Mutating a minibinder against a GAF domain-containing protein

The starting design is a helical minibinder of 72 residues that lays its second and third helices against a mostly helical surface of its target, a GAF domain-containing protein from unclassified Chloroflexota. Every structure and binding outcome here comes from prediction, and nothing has been measured.

Target sequence: MIDDKVAFVLMKLSHLAVQRDREAYLRGLIDLCAHATDAERCTVYFVDRAKKELWSRVAARTAIEIRLPLGAGIAGQAALTGETINVPDAYADPRFDRNVDLRSGYRTLNMLVVPVTDTTGRAVIGVLQVLNKRSGPFERRDQMLLERIAESVGPVLAQIPQEQAL

Starting design: MRRRRRFGDDDEDFEKFERELELFARFMKILRKIQRAMVKGLEEASSEEGREKIWEELEKLYQKAFKKFLAQ

Predicted structure:
Amino acid sequence: MIDDKVAFVLMKLSHLAVQRDREAYLRGLIDLCAHATDAERCTVYFVDRAKKELWSRVAARTAIEIRLPLGAGIAGQAALTGETINVPDAYADPRFDRNVDLRSGYRTLNMLVVPVTDTTGRAVIGVLQVLNKRSGPFERRDQMLLERIAESVGPVLAQIPQEQAL
Amino acid sequence: MRRRRRFGDDDEDFEKFERELELFARFMKILRKIQRAMVKGLEEASSEEGREKIWEELEKLYQKAFKKFLAQ
Repeated sequence: MIDDKVAFVLMKLSHLAVQRDREAYLRGLIDLCAHATDAERCTVYFVDRAKKELWSRVAARTAIEIRLPLGAGIAGQAALTGETINVPDAYADPRFDRNVDLRSGYRTLNMLVVPVTDTTGRAVIGVLQVLNKRSGPFERRDQMLLERIAESVGPVLAQIPQEQAL
Repeated sequence: MRRRRRFGDDDEDFEKFERELELFARFMKILRKIQRAMVKGLEEASSEEGREKIWEELEKLYQKAFKKFLAQ
């Protein structure tokens, strides 16, 4: 019998595959990543190579676009290196940028950040970031699930226009 | 000892999960290739009716494939 989370992820990716509304696609991806990993929050970052930045649409707030320097924080490091970063204790990790929490009032406990690559697998085009697993630090199973999601959505995310889209 | 604190039990659980994810990844890779070819047809379609038909076929493909994956 197939694992319930594997079946869930496949079901949601199958639905997302035919989603033509980009906002609905990103909201569905955010929900999928958070539920698959039992995380409190998910952020999808896009890489802007020309400006050397990561950016995100804050779907819940609609008017807010967040931009971070490439290489900044855990998400920026994952985008720069192309490697998954699993942080069991955010405040114990020197790469973690505490100022994000200070500005937002949110307390990040643990996080898992997975790079998203283009169709060739060579260029990092985005990052999936999940925060605060409800049952404790993110486990290897969470990492494997999120990496498979990233692999599946990479071709679609690569086609989303950066500034011109929104 | 069943407590998964045992060295071998944890590895066995991860190996099963890993195999299921590998099947998942192969499945999705095939579907992505088919979808890419159909999406290219969308870009080349000269009518809205033609594009809608391609989207309908793509949705049917994913639903059928998901059911087959669950049934093995």

On the binder's second helix, F14 and F17 rest against the target's R141, with F17 also reaching V6, M144 and L145. Binder F24 lies among target V6, V9, L10, L13 and R148. From the third helix, W55, Y62, F66 and F69 cover the target from R20 back to I2, and binder E52 forms a salt bridge with target R20. Each step mutates the best design so far and is compared with it.

The first step, F27→L, is predicted to improve binding. The binder's leucine touches target L10 just as the phenylalanine did, while binder L21 gains target R148 and binder F24 loses target V6. A smaller hydrophobic side chain may let the helix settle differently, though the contacts give no clear cause. L27 is carried forward.

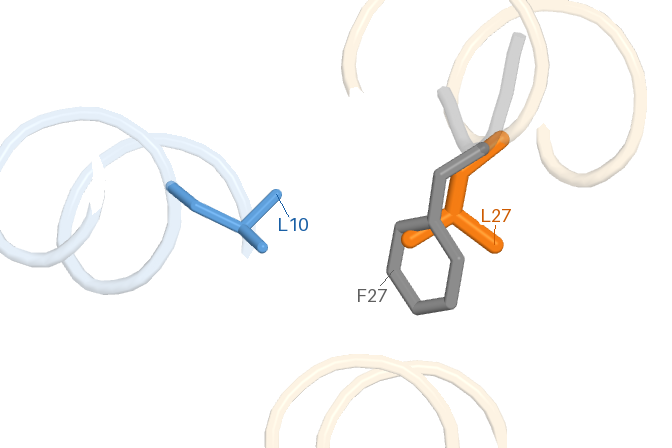
F27→L beside target L10, with the old side chain in gray, the new one in orange and target residues in blue. Each close-up shows one of several predicted models, with close polar atoms joined by dashes; the discussion ignores those that don't recur across predictions.

With D13→S, predicted binding is about the same. The binder's aspartate only grazed target R141, and the serine makes a hydrogen bond to it. Such a bond at the edge of an interface competes with water, which may be why it adds little. D13 stays.

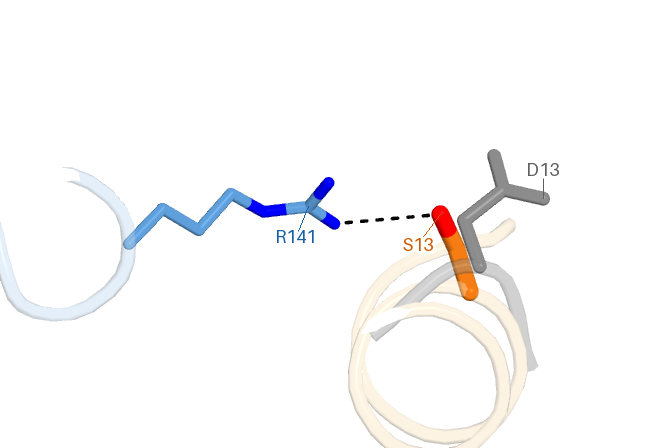
D13→S next to target R141.

M28→Y is expected to help. The methionine, on the second helix, touched target L10. The tyrosine instead lies against target L13 and S152 and hydrogen bonds to the L13 backbone, while binder L27 loosens its contact with target L10. A broad ring with a polar tip plausibly suits this partly hydrophobic, partly polar spot. Y28 joins L27 in the best design so far.

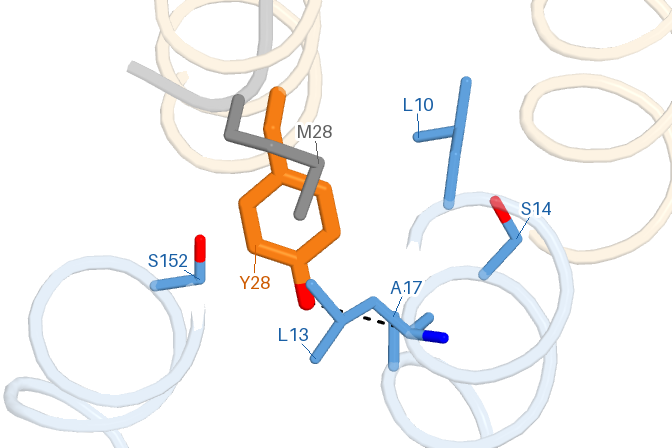
M28→Y among target L10, L13, S14, A17 and S152.

E59→K, on the third helix, leaves predicted binding essentially unchanged. The lysine makes fuller contact with target V18 than the glutamate did, but valine offers no partner for either charge. The mutation is not kept.

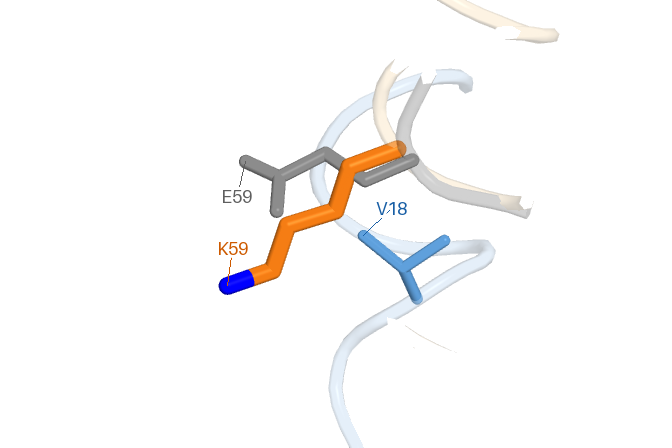
E59→K beside target V18.

Predicted binding is much weaker after L70→R. In the best design so far, this leucine near the binder's end sits against target I2 and A7, whereas the variant cannot be placed reliably on the target. A charged group is probably a poor match for those nonpolar neighbours, and L70 remains.

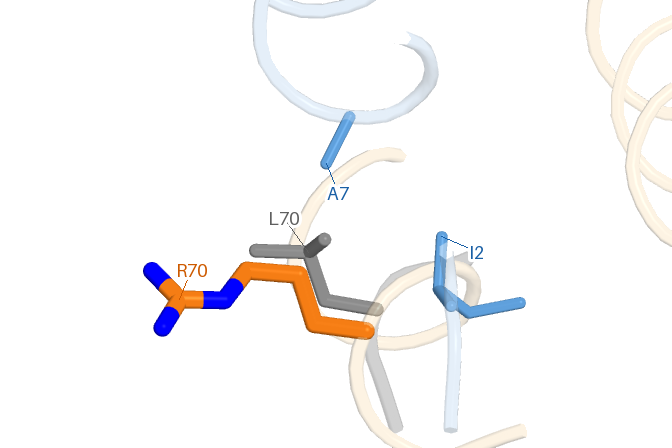
L70→R with target I2 and A7.

The next step combines F14→W, F17→L and Y28→N, and is predicted to impair binding severely. The binder shifts. Its W14 loses the phenylalanine's contacts with target R140, R141 and M144, and its L17 keeps only target M144 from a broad patch. Binder N28 hydrogen bonds to target S152 but leaves target L13. Lost aromatic packing is a likely cause, though the blame cannot be divided among the mutations. All are dropped.

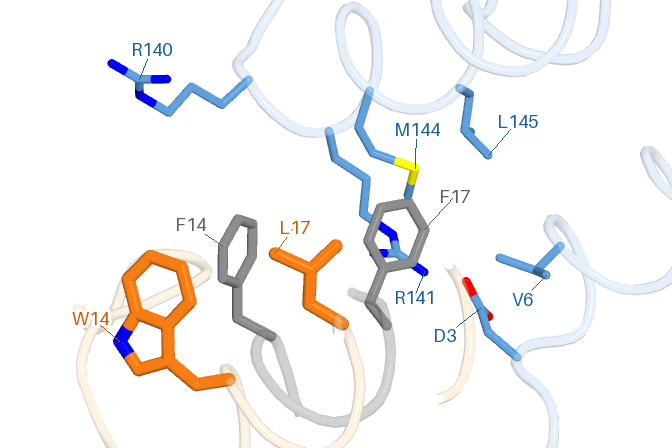
F17→L and F14→W near target D3, V6, R140, R141, M144 and L145.

E18→Y is expected to hurt a great deal and is discarded. Both side chains touch target M144, and the visible loss is a distant one, between binder L70 and target A7. The contacts do not explain so large an effect.

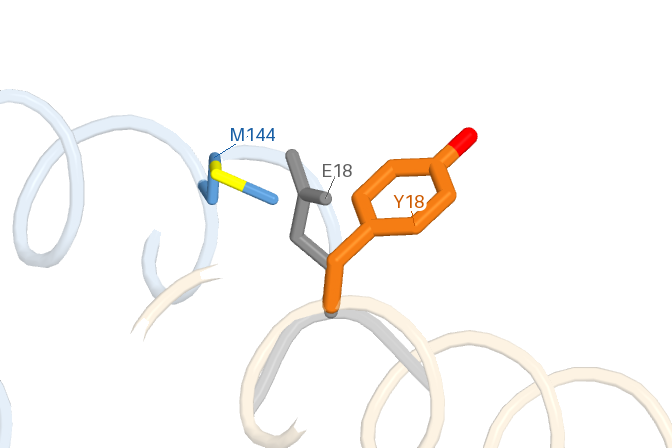
E18→Y against target M144.

Made alone, Y28→N gives weaker predicted binding. The asparagine hydrogen bonds to target E151, S152 and the R148 backbone, but gives up the tyrosine's hold on target L13. Binder F17 also loses target D3, M144 and L145. The new polar contacts apparently do not make up for the lost packing, so Y28 stays.

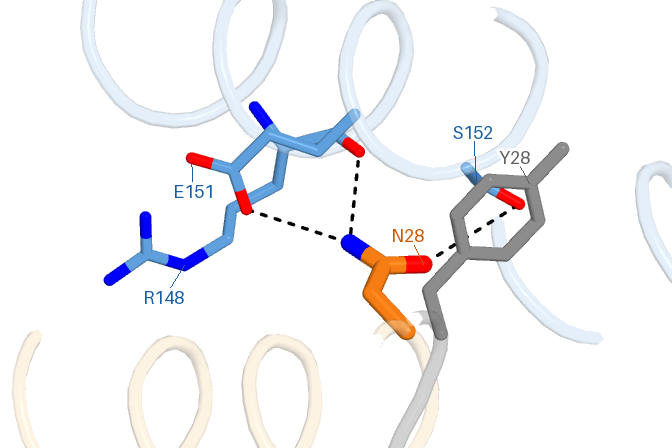
Y28→N near target R148, E151 and S152, with the old binder laid onto the new pose.

Together, R3→E, F17→L and E20→S are predicted to impair binding. Binder position 3, on the first helix, has no lasting target contact in either form. Binder S20 keeps the glutamate's hydrogen bond to the target D3 backbone and trades contact with target I2 for D3 and V6. Binder L17 retains target D3 and R141 but loses V6, M144 and L145. That shrunken footprint is a reasonable suspect, although it is not tested alone. The set is not kept.

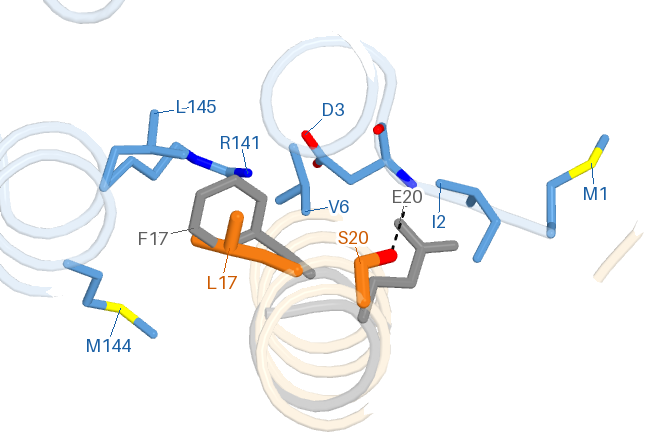
F17→L and E20→S with target M1, I2, D3, V6, R141, M144 and L145.

Predicted binding is far weaker with Q35→Y, E59→L and Q63→L, which are all discarded. Binder Q35 had hydrogen bonded to the target A17 backbone, while binder E59 and Q63 only brushed target V18 and H15, respectively. The variant has no dependable placement, so its contacts cannot be read. Losing that bond could matter, as could making the rim more hydrophobic.

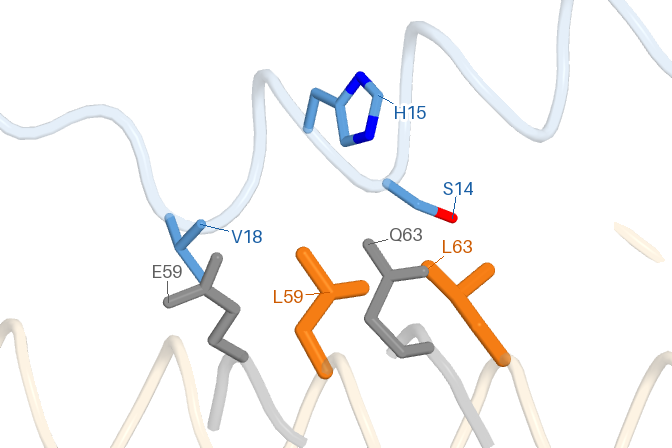
E59→L and Q63→L near target S14, H15 and V18, with the variant laid onto the earlier design's pose.

L27→F, R32→W and E52→Q in combination are expected to hurt badly, and again the binder's position becomes uncertain. Beforehand, binder L27 lightly touched target L10, and binder R32 skimmed target A17 and V156. The set reverses the helpful first step, adds a bulky ring and removes the charge that paired with target R20. Any of these might contribute, and none is carried forward.

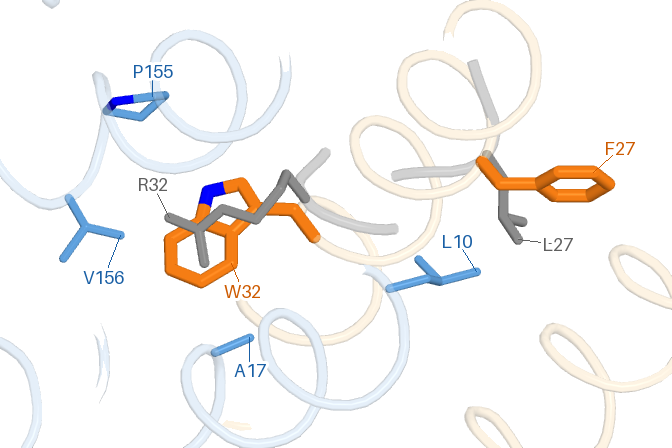
R32→W and L27→F near target L10, A17, P155 and V156.

A step with K16→N, K29→Y and L58→M also makes predicted binding much weaker. Binder K16 had hydrogen bonded to the target M1 backbone, and binder K29 had formed a salt bridge with target E151. Neither replacement holds a contact, while binder position 58 grazes target V18 either way. The lost lysine interactions may account for the decline, and the original residues stay.

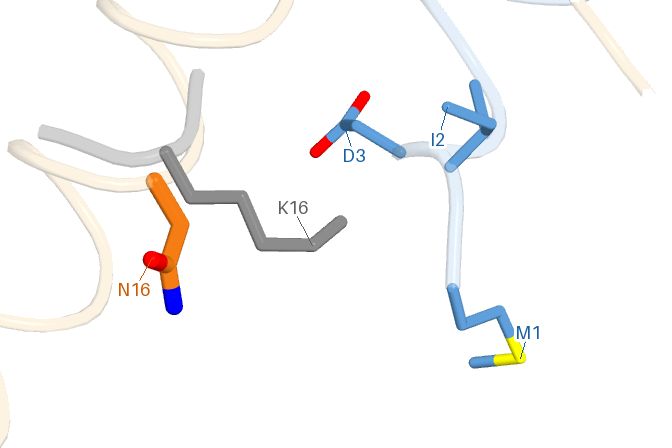
K16→N beside target M1, I2 and D3.

L21→K, E52→G and E59→L are predicted to impair binding greatly, leaving no trustworthy model of the complex. Binder L21 had nestled among target V6, M144 and R148, where a lysine would meet nonpolar side chains and a like charge. Glycine at binder position 52 removes the salt bridge to target R20 and tends to destabilize helices, while position 59 had little contact to lose. These explanations cannot be separated, and the set is dropped.

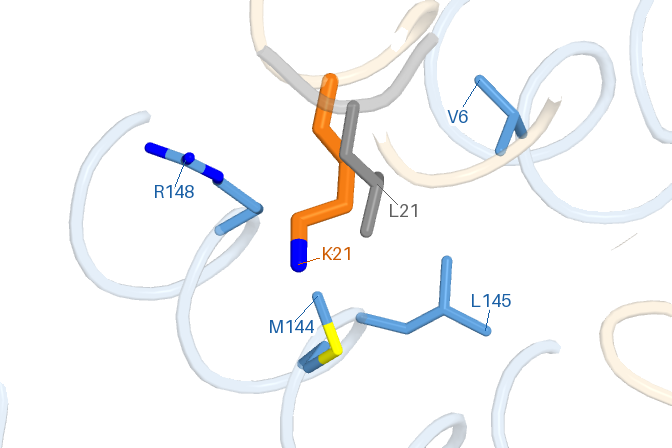
L21→K among target V6, M144, L145 and R148, with the variant laid onto the earlier design's pose.

D13→Q makes no appreciable difference to predicted binding. Like the aspartate, the glutamine just skims target R141, and a new hydrogen bond between binder Q63 and target H15 brings no evident gain. As with serine, the position seems tolerant, and D13 is retained.

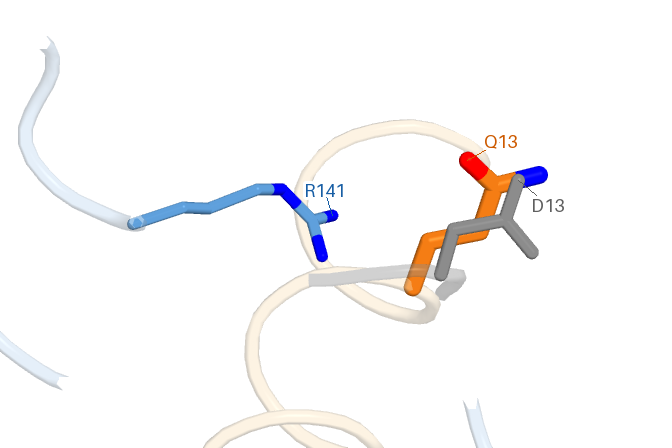
D13→Q next to target R141.

With E15→K, E20→S and V39→E, predicted binding is stronger. Binder positions 15 and 39 make no lasting target contact before or after. Binder S20 again keeps the backbone hydrogen bond to target D3 and settles against D3 and V6, while binder K16 trades its hydrogen bond for contact along target M1, I2 and D3. A small, neutral residue may fit better near the acidic D3. However, E20→S also appeared in an unfavorable set, and the other mutations could act through charge or helix stability, so the credit is shared. All three are kept.

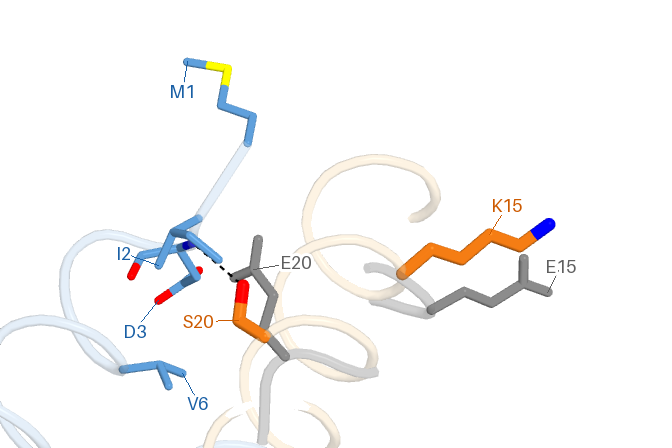
E20→S and E15→K with target M1, I2, D3 and V6.

F69→W is expected to hurt considerably. The phenylalanine fitted against target I2, A7 and L10, but the tryptophan only brushes I2. Binder Q72 loses its contacts with target M1 and I2, and binder F17 loses target L145. The larger ring probably does not fit here, so F69 stays.

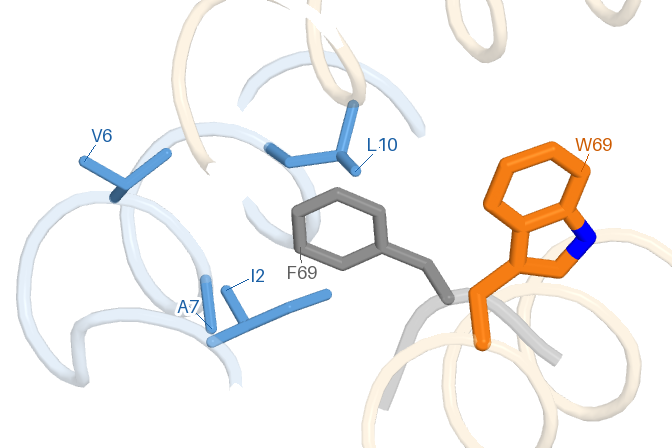
F69→W among target I2, V6, A7 and L10.

The best design overall carries E15→K, E20→S, F27→L, M28→Y and V39→E. Its predicted binding is much stronger than that of the starting design, and its interface is modelled with confidence.

Final design: MRRRRRFGDDDEDFKKFERSLELFARLYKILRKIQRAMEKGLEEASSEEGREKIWEELEKLYQKAFKKFLAQ

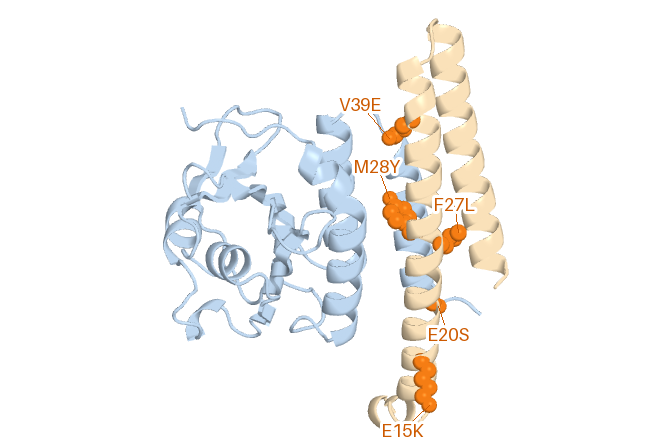
The final complex, with the target in pale blue, the binder in pale orange and the side chains that differ from the start as orange spheres.

For this target, the predictions favor hydrophobic coverage of its N-terminal helix and the neighbouring helix bearing M144. Binder F14, F17, L21 and F24 supply that from one side, and W55, Y62, F66 and F69 from the other, although several of these are never varied alone. Single mutations support leucine over phenylalanine at binder position 27, tyrosine near target L13 and S152 at position 28, phenylalanine over tryptophan at 69, and leucine over arginine at 70.

With less certainty, the predictions favor a small polar residue at binder position 20 and keeping K16, Q35 and the salt bridge from binder E52 to target R20. Binder positions 13 and 59 tolerate the polar replacements tried singly. They argue against tyrosine at binder position 18, against placing charge or extra bulk by target I2 and A7, and against trading aromatic packing for additional hydrogen bonds.